# Substitutions in a minibinder against a NifX-family protein

Target, a predicted Fe-Mo cluster-binding protein of the NifX family from Hydrogenimonas thermophila: MIVAVVTNSGKSVSNHIALAKNIAFYEFPKGNLIKIIPNPIMEKIKDNNIKLEKNPSGGRHLKTGKELPKFLAKEGADIFIAKQMGEGMKMNLIDLGIKPCLTQAQTIEDAIGELKCL

Starting minibinder, 67 residues: GKNIQLEVLTEKSKPNSDDELEEIPEKFATPEEAFAEGRRRFGDEGLYLAMAFDLETDELVAKELKQ

Folding the sequences together gives this model.
């Protein structure tokens, strides 16, 4: 299985999904690092051409919960680890065959070793 | 006038699937003034993303991303 996790350094689980610098991909259960690639949501934020839909009740959306699951599916992820996720993202992941998994672990190694969504 | 809308993500922002930016109700004359108020209100460490929008054009004119 392929596990995707949001990270800045490649060692720690990021506190945020959209603001994480990178996404790291691991083979599970072996735990081997496959790749670390730029987070497409962060790359969108860095782009001065970004267009953000305004919420009727509040501020604008980064659309992370709709866009990131599609990217993860394209990259072949089976599991997505983050410290927090909205319900919309969880449902979009599940619809694409990706198991959402919440962690309290600080390191990627601990998060993978403690997978609680299985 | 004051046509700059500040929107932010902070350490206090609720985690949701859409990463909704918090709209700051005050308006500002410049992006720099908006960002200074954002840093004052939420602290340098607590302000993760600040975006300045021009209310006349509805376009992003500046952003400040925590390193």
């Amino acid at each position: 299985m392929i596990v995707a996790v949001v990270t800045n350094s490649g060692k720690s689980v990021s506190n945020h999904i959209a603001l994480a610098k990178n996404i790291a991909f691991y083979e599970f259960p072996k735990g081997n690092l496959i790749k670390i690639i730029p987070n497409p949501i962060m790359e969108k934020i860095k782009d001065n051409n970004i267009k953000l839909e305004k919420n009727p009740s509040g501020g604008r959306h980064l659309k992370t919960g709709k866009e990131l699951p599609k990217f993860l599916a394209k990259e072949g992820a089976d599991i997505f680890i983050a410290k927090q996720m909205g319900e919309g993202m969880k449902m979009n992941l599940i619809d694409l065959g990706i198991k959402p998994c919440l962690t309290q672990a600080q390191t990627i190694e601990d998060a993978i070793g403690e997978l609680k969504c299985l | 006038g004051k046509n700059i809308q500040l929107e932010v993500l902070t350490e206090k922002s609720k985690p949701n699937s859409d990463d909704e930016l918090e709209e700051i109700p005050e308006k500002f004359a410049t992006p720099e003034e908006a960002f200074a108020e954002g840093r004052r209100r939420f602290g340098d460490e607590g302000l993760y993303l600040a975006m300045a929008f021009d209310l006349e054009t509805d376009e992003l004119v500046a952003k400040e991303l925590k390193q």

The site combined helices and loops. Target Arg60 met binder Glu7, Leu21, Phe53 and Asp58, while target Leu19, Met42, Ile45 and Leu52 offered hydrophobic surface to the binder's strands. A long binder loop reached target Asn55, Thr64 and Gln84.

Nothing was measured in a lab: every structure was predicted, and every effect was judged from the computed interface. Each design was compared with the parent sequence, meaning the best one up to that point.

## 1. D19Q

D19Q made no clear difference to predicted binding and was not kept. In the binder's long loop, Asp19 had hydrogen-bonded to target Thr64. Glutamine gave up that bond but still lay against Thr64 and also reached target Ala18, so gains and losses may have cancelled.

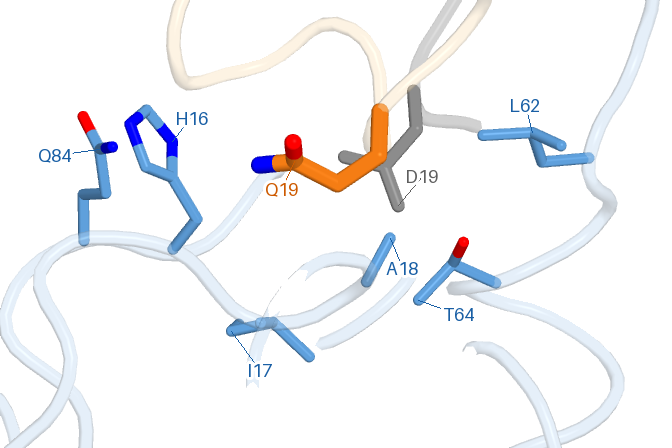
D19Q, with the old side chain in gray, the new one in orange, and target residues including Ala18 and Thr64 in blue. Throughout, dashed lines are the polar contacts of just the one model drawn; the discussion ignores those that don't recur across predictions.

## 2. S17N

S17N was computed to be neutral, leaving the parent sequence unchanged. Neither serine nor asparagine made a lasting target contact from this loop position, although binder Leu21 picked up packing against target Leu62.

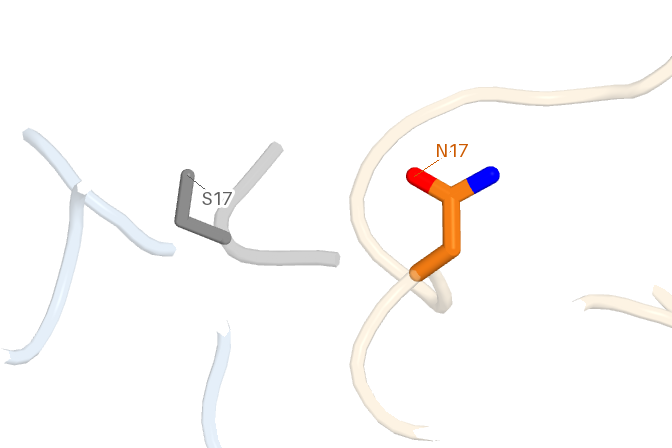
S17N, with the old binder laid onto the new pose and no target residue near enough to draw.

## 3. Y48S

Y48S left predicted binding about level and was not adopted. Tyr48, on the binder's second strand, had rested against target His16 and Leu19, which serine only grazed. The ring's packing apparently contributed little.

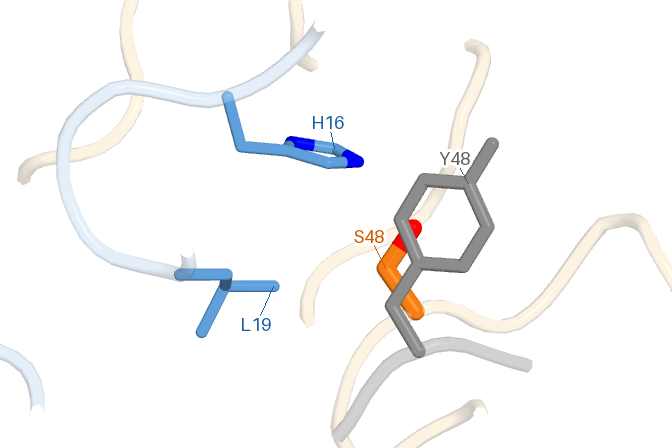
Y48S beside target His16 and Leu19.

## 4. K63W

K63W was disfavored by the calculation. On the third strand, binder Lys63 had packed against target Ile45 and Lys46 and hydrogen-bonded to target Asn48 and the Lys46 backbone. The variant could not be placed reliably, but a rigid indole is plausibly a poor replacement for a flexible chain with a polar tip.

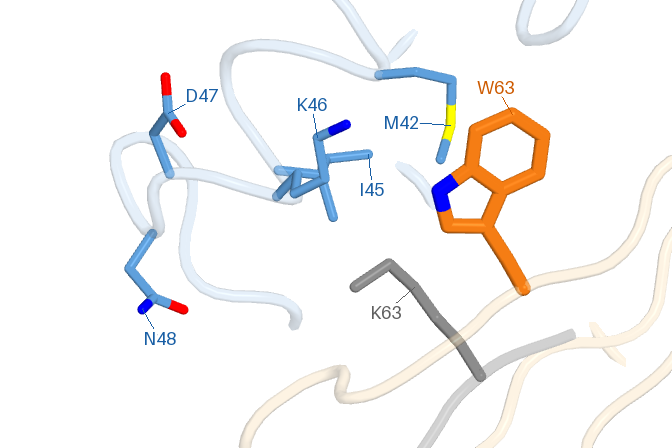
K63W with target Ile45, Lys46 and Asn48.

## 5. E7R and L60M

Together, E7R and L60M were predicted to impair binding. Glu7, on the binder's first strand, had formed a salt bridge with target Arg60, whereas third-strand Leu60 only brushed target Ile50. No dependable pose emerged. Repulsion between the two arginines is a reasonable guess, though the substitutions were not separated.

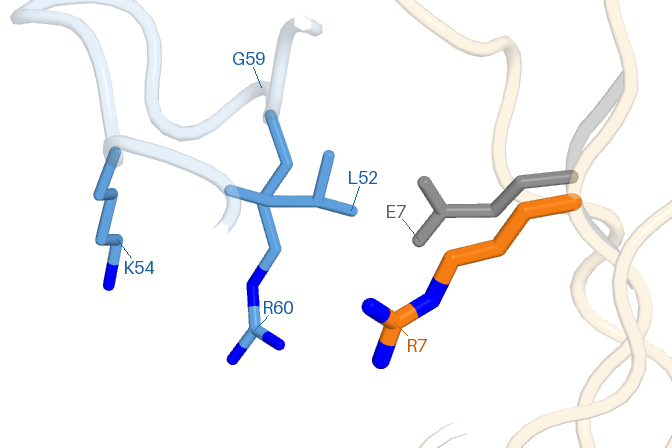
E7R near target Lys54, Gly59 and Arg60.

## 6. L21W

L21W gave a poorer predicted binder. Loop residue Leu21 had joined the binder's backbone to that of target Arg60 through a hydrogen bond. Tryptophan may have been too bulky for such a close approach, but the variant's pose was too uncertain to confirm this.

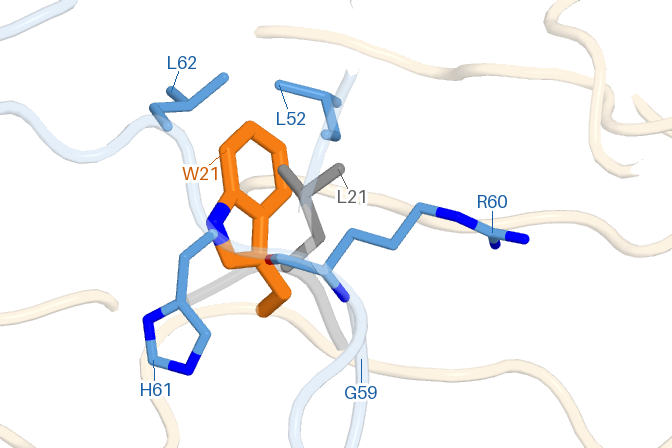
L21W laid onto the parent's pose, near target Arg60, His61 and Leu62.

## 7. S17E and L47E

The pair S17E and L47E was strongly favored by the calculation and became the parent sequence. Neither binder loop position had been in steady contact before. Glu17 now made backbone-to-backbone hydrogen bonds with target Gly65 and Lys66 and packed against target Lys66 and Gly88, while Glu47 hydrogen-bonded to target Asn8.

Elsewhere, binder Leu9 reached target His16 and binder Glu11 engaged target Asn15, although some contacts lapsed, including binder Glu20's bond to target Asn55. An acid may suit the neighborhood of a lysine, and glutamate can accept a side-chain hydrogen bond where leucine cannot. Neither substitution could be credited alone.

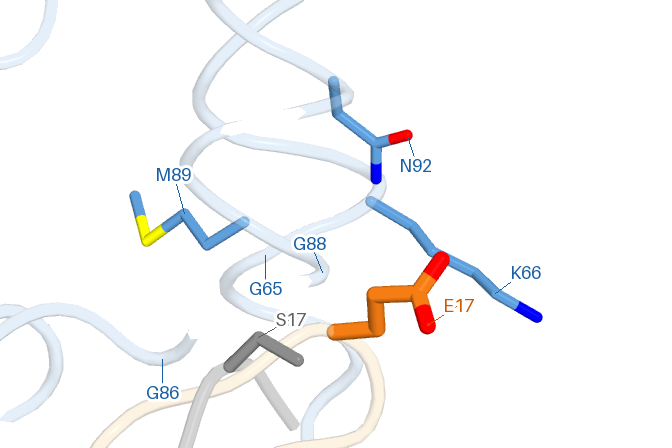
S17E with target Gly65, Lys66 and Gly88.

## 8. E59V

E59V was predicted to improve binding and was carried forward. Glu59 on the binder's third strand had lacked a steady partner, but valine settled against target Asn49, Ile50 and Lys51. Its branched, nonpolar side chain suits a strand and probably supplied useful packing. Binder Ser13 also gained a hydrogen bond to target His16, while binder Lys63 lost its bond to target Asn48.

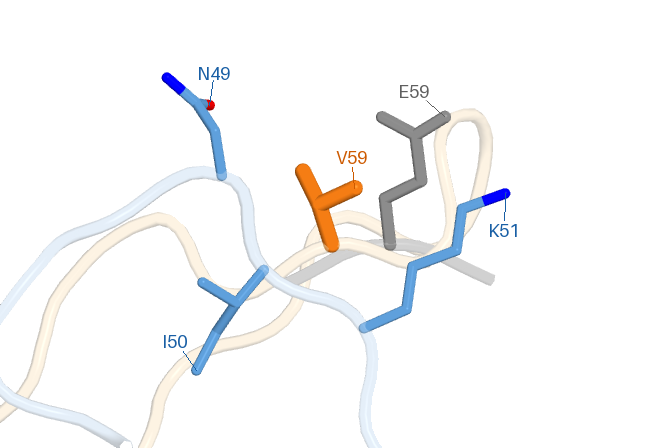
E59V beside target Asn49, Ile50 and Lys51.

## 9. S13L

The predicted effect of S13L was negative. Ser13, in the binder's long loop, had hydrogen-bonded to target His16 through both backbone and side chain. Leucine kept only the backbone bond, suggesting that the hydroxyl mattered.

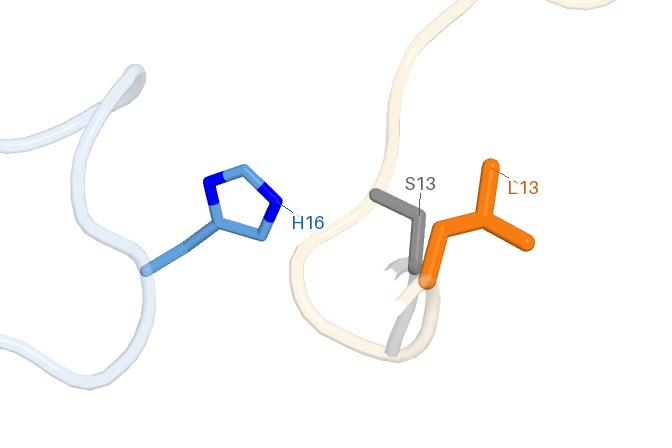
S13L next to target His16.

## 10. E7W

E7W was computed to be unfavorable. Binder Glu7 had formed salt bridges with target Lys54 and Arg60 and a hydrogen bond to the Arg60 backbone. Tryptophan preserved only the packing against target Gly59 and Arg60, and binder Ser13 and Pro15 lost contacts too. Bulk apparently could not replace negative charge at this basic patch.

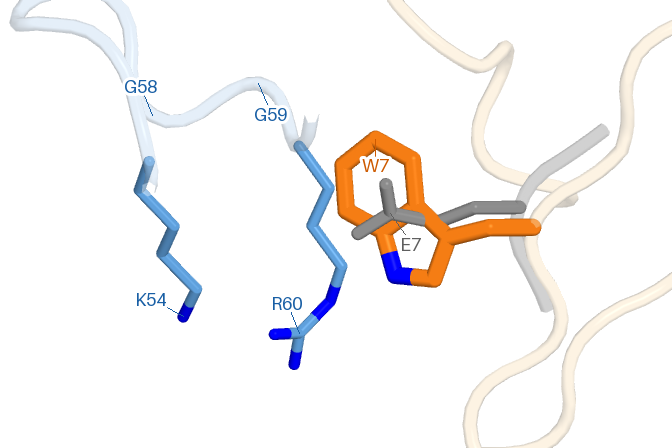
E7W with target Lys54, Gly59 and Arg60.

## 11. D58S

D58S was predicted to impair binding. Third-strand Asp58 had made a salt bridge with target Arg60. Serine hydrogen-bonded to that arginine, paired backbones with target Leu52 and touched target Glu53. These additions seemingly failed to repay the lost charge pair and the loosened contacts of binder Glu7 and Glu20.

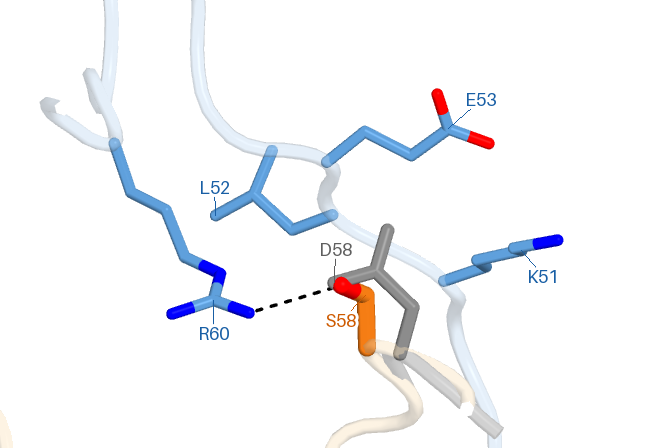
D58S near target Leu52, Glu53 and Arg60.

## 12. F53G

F53G produced a much poorer predicted binder. Phe53, on the binder's second strand, had lain against target Leu52 and Arg60, and without it no trustworthy pose was found. Glycine removes that packing surface and tends to destabilize strands, so both interface and fold may have suffered.

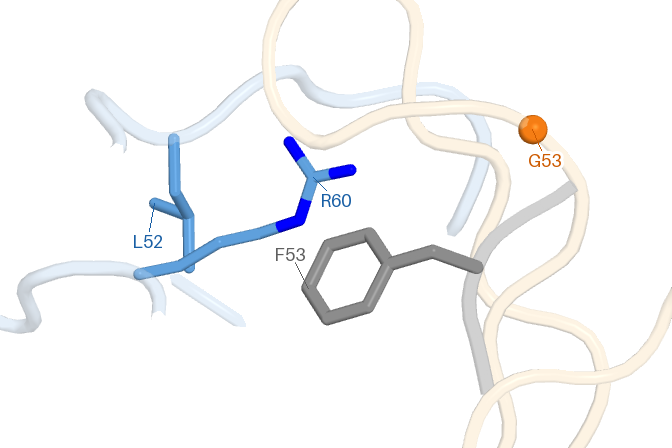
F53G laid onto the parent's pose, with target Leu52 and Arg60.

## 13. L9K and F53A

Combining L9K with F53A was heavily disfavored by the calculation. First-strand Leu9 had packed against target His16, and Phe53 against target Leu52 and Arg60. The variant's placement was uncertain. Losing the ring could explain both this result and the previous one, so the lysine's own effect remained unknown.

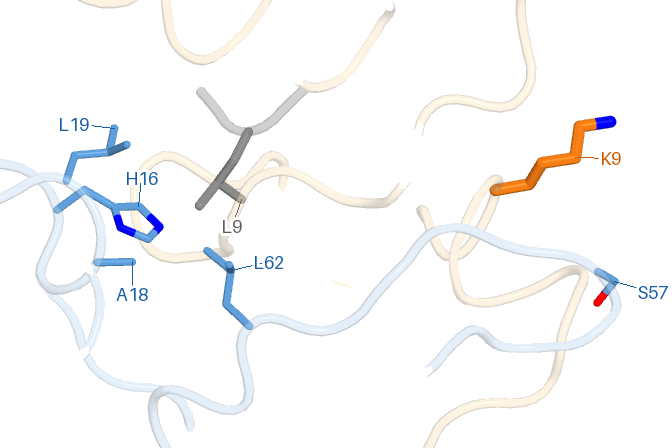
L9K laid onto the parent's pose, near target His16, Ala18 and Leu19.

## 14. E7S and L21V

E7S with L21V had a negative predicted effect. Binder Ser7 lost the salt bridges to target Lys54 and Arg60 and scarcely reached the arginine. Binder Val21 kept the backbone bond to Arg60 and the packing against target Leu62, and also leaned on Arg60. The missing acid seemed the likelier cause, in line with E7W, though valine was never tested alone.

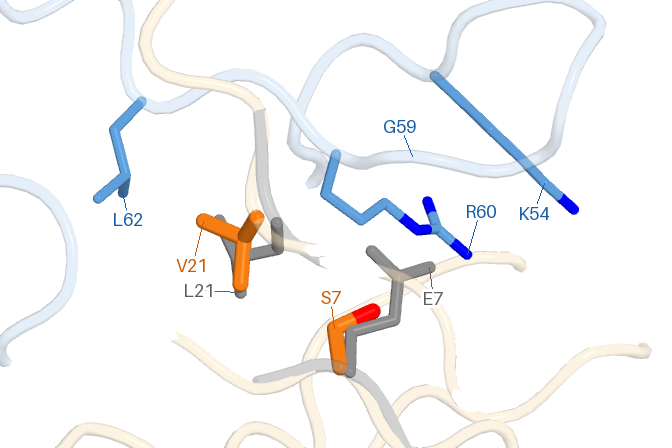
L21V and E7S with target Lys54, Gly59, Arg60 and Leu62.

## 15. E47F

The calculation disfavored E47F. This binder loop position traded its hydrogen bond to target Asn8 for packing against target His16 and Leu19. Despite some gains elsewhere, binder Leu9 left target His16 and binder Glu11 left target Asn15, so the ring may have displaced a better set of contacts.

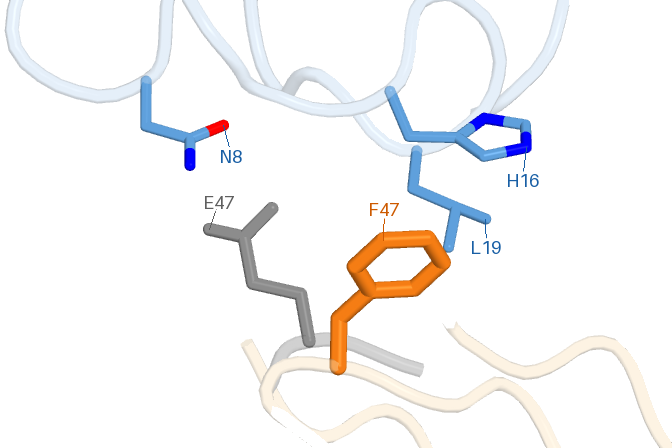
E47F near target Asn8, His16 and Leu19.

## 16. K14L

K14L was computed to be favorable and joined the parent sequence. In the binder's long loop, Lys14 had touched target Gly86, and leucine extended that contact to target Met85. A nonpolar side chain probably suited the methionine better, outweighing the lost contact between binder Leu65 and target Met42.

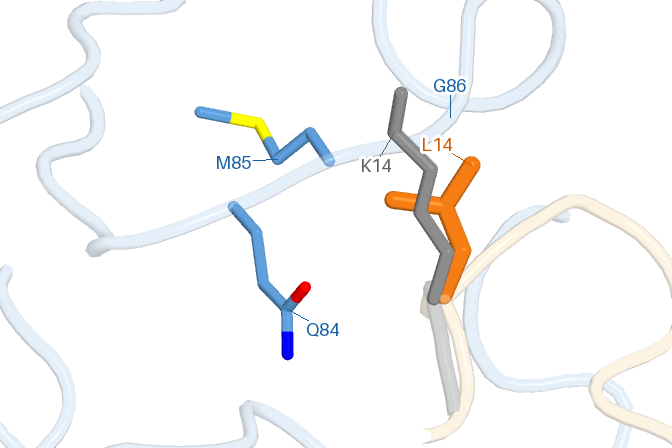
K14L beside target Gln84, Met85 and Gly86.

## 17. E11P

E11P made a poorer predicted binder. Loop residue Glu11 had packed against and hydrogen-bonded to target Asn15. Proline instead touched target Leu19 and bonded through its backbone to target Gln84. Binder Ser13 lost a bond to target His16, and binder Glu47 switched from target Asn8 to Asn15, suggesting that proline's constrained backbone disturbed this polar network.

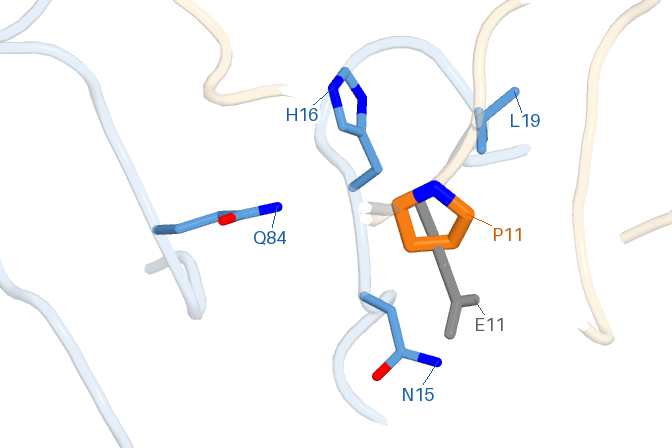
E11P with target Asn15, His16, Leu19 and Gln84.

## 18. Y48F

Y48F had no appreciable predicted effect and was not kept. Both rings merely skimmed target Leu19. As with Y48S, binder position 48 appeared tolerant.

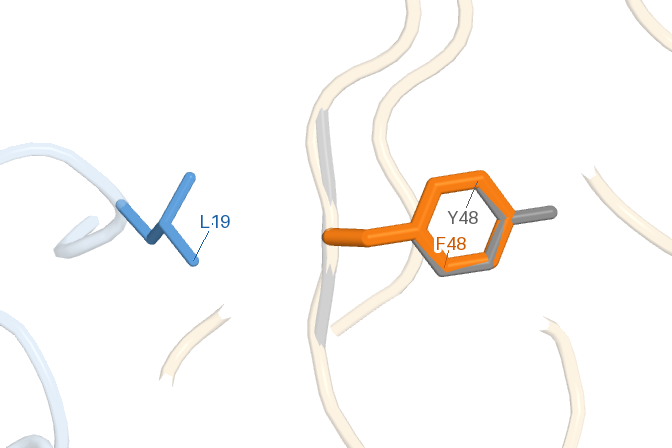
Y48F next to target Leu19.

## The final design and what the predictions favor

The best design was design 16: GKNIQLEVLTEKSLPNEDDELEEIPEKFATPEEAFAEGRRRFGDEGEYLAMAFDLETDVLVAKELKQ

It carried K14L, S17E, L47E and E59V and was a far better predicted binder than the start, with a confidently modelled interface.

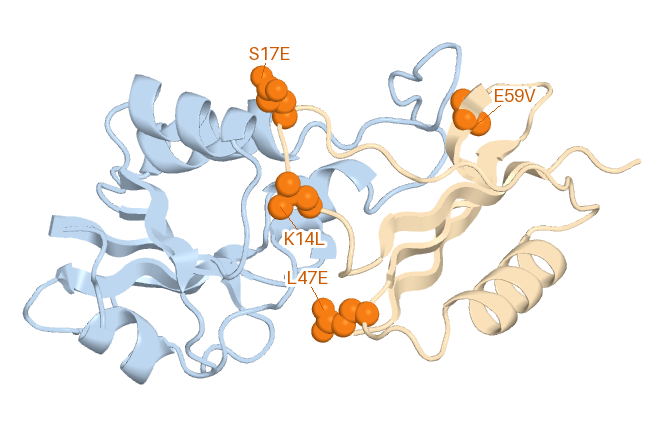
The final complex, with the target pale blue, the binder pale orange and side chains that differ from the start as orange spheres.

Around target Arg60, the predictions favor acids at binder positions 7 and 58, phenylalanine at 53, and leucine rather than tryptophan at 21. Along the long loop, they favor backbone pairing with the target's Arg60 to Lys66 stretch, plus hydrogen-bonding side chains at 11 and 13 for target Asn15 and His16. Glutamates at 17 and 47 were favored as a pair, facing target Lys66 and Asn8.

Modest hydrophobic side chains are preferred at binder position 14, against target Met85, and at 59, against target Ile50. Lysine suits binder position 63, by target Ile45 and Lys46, while position 48 seems to ask for little. The calculations argue against removing the acids or the ring near target Arg60, placing large aromatics at binder positions 7, 21, 47 or 63, and using proline at 11 or leucine at 13.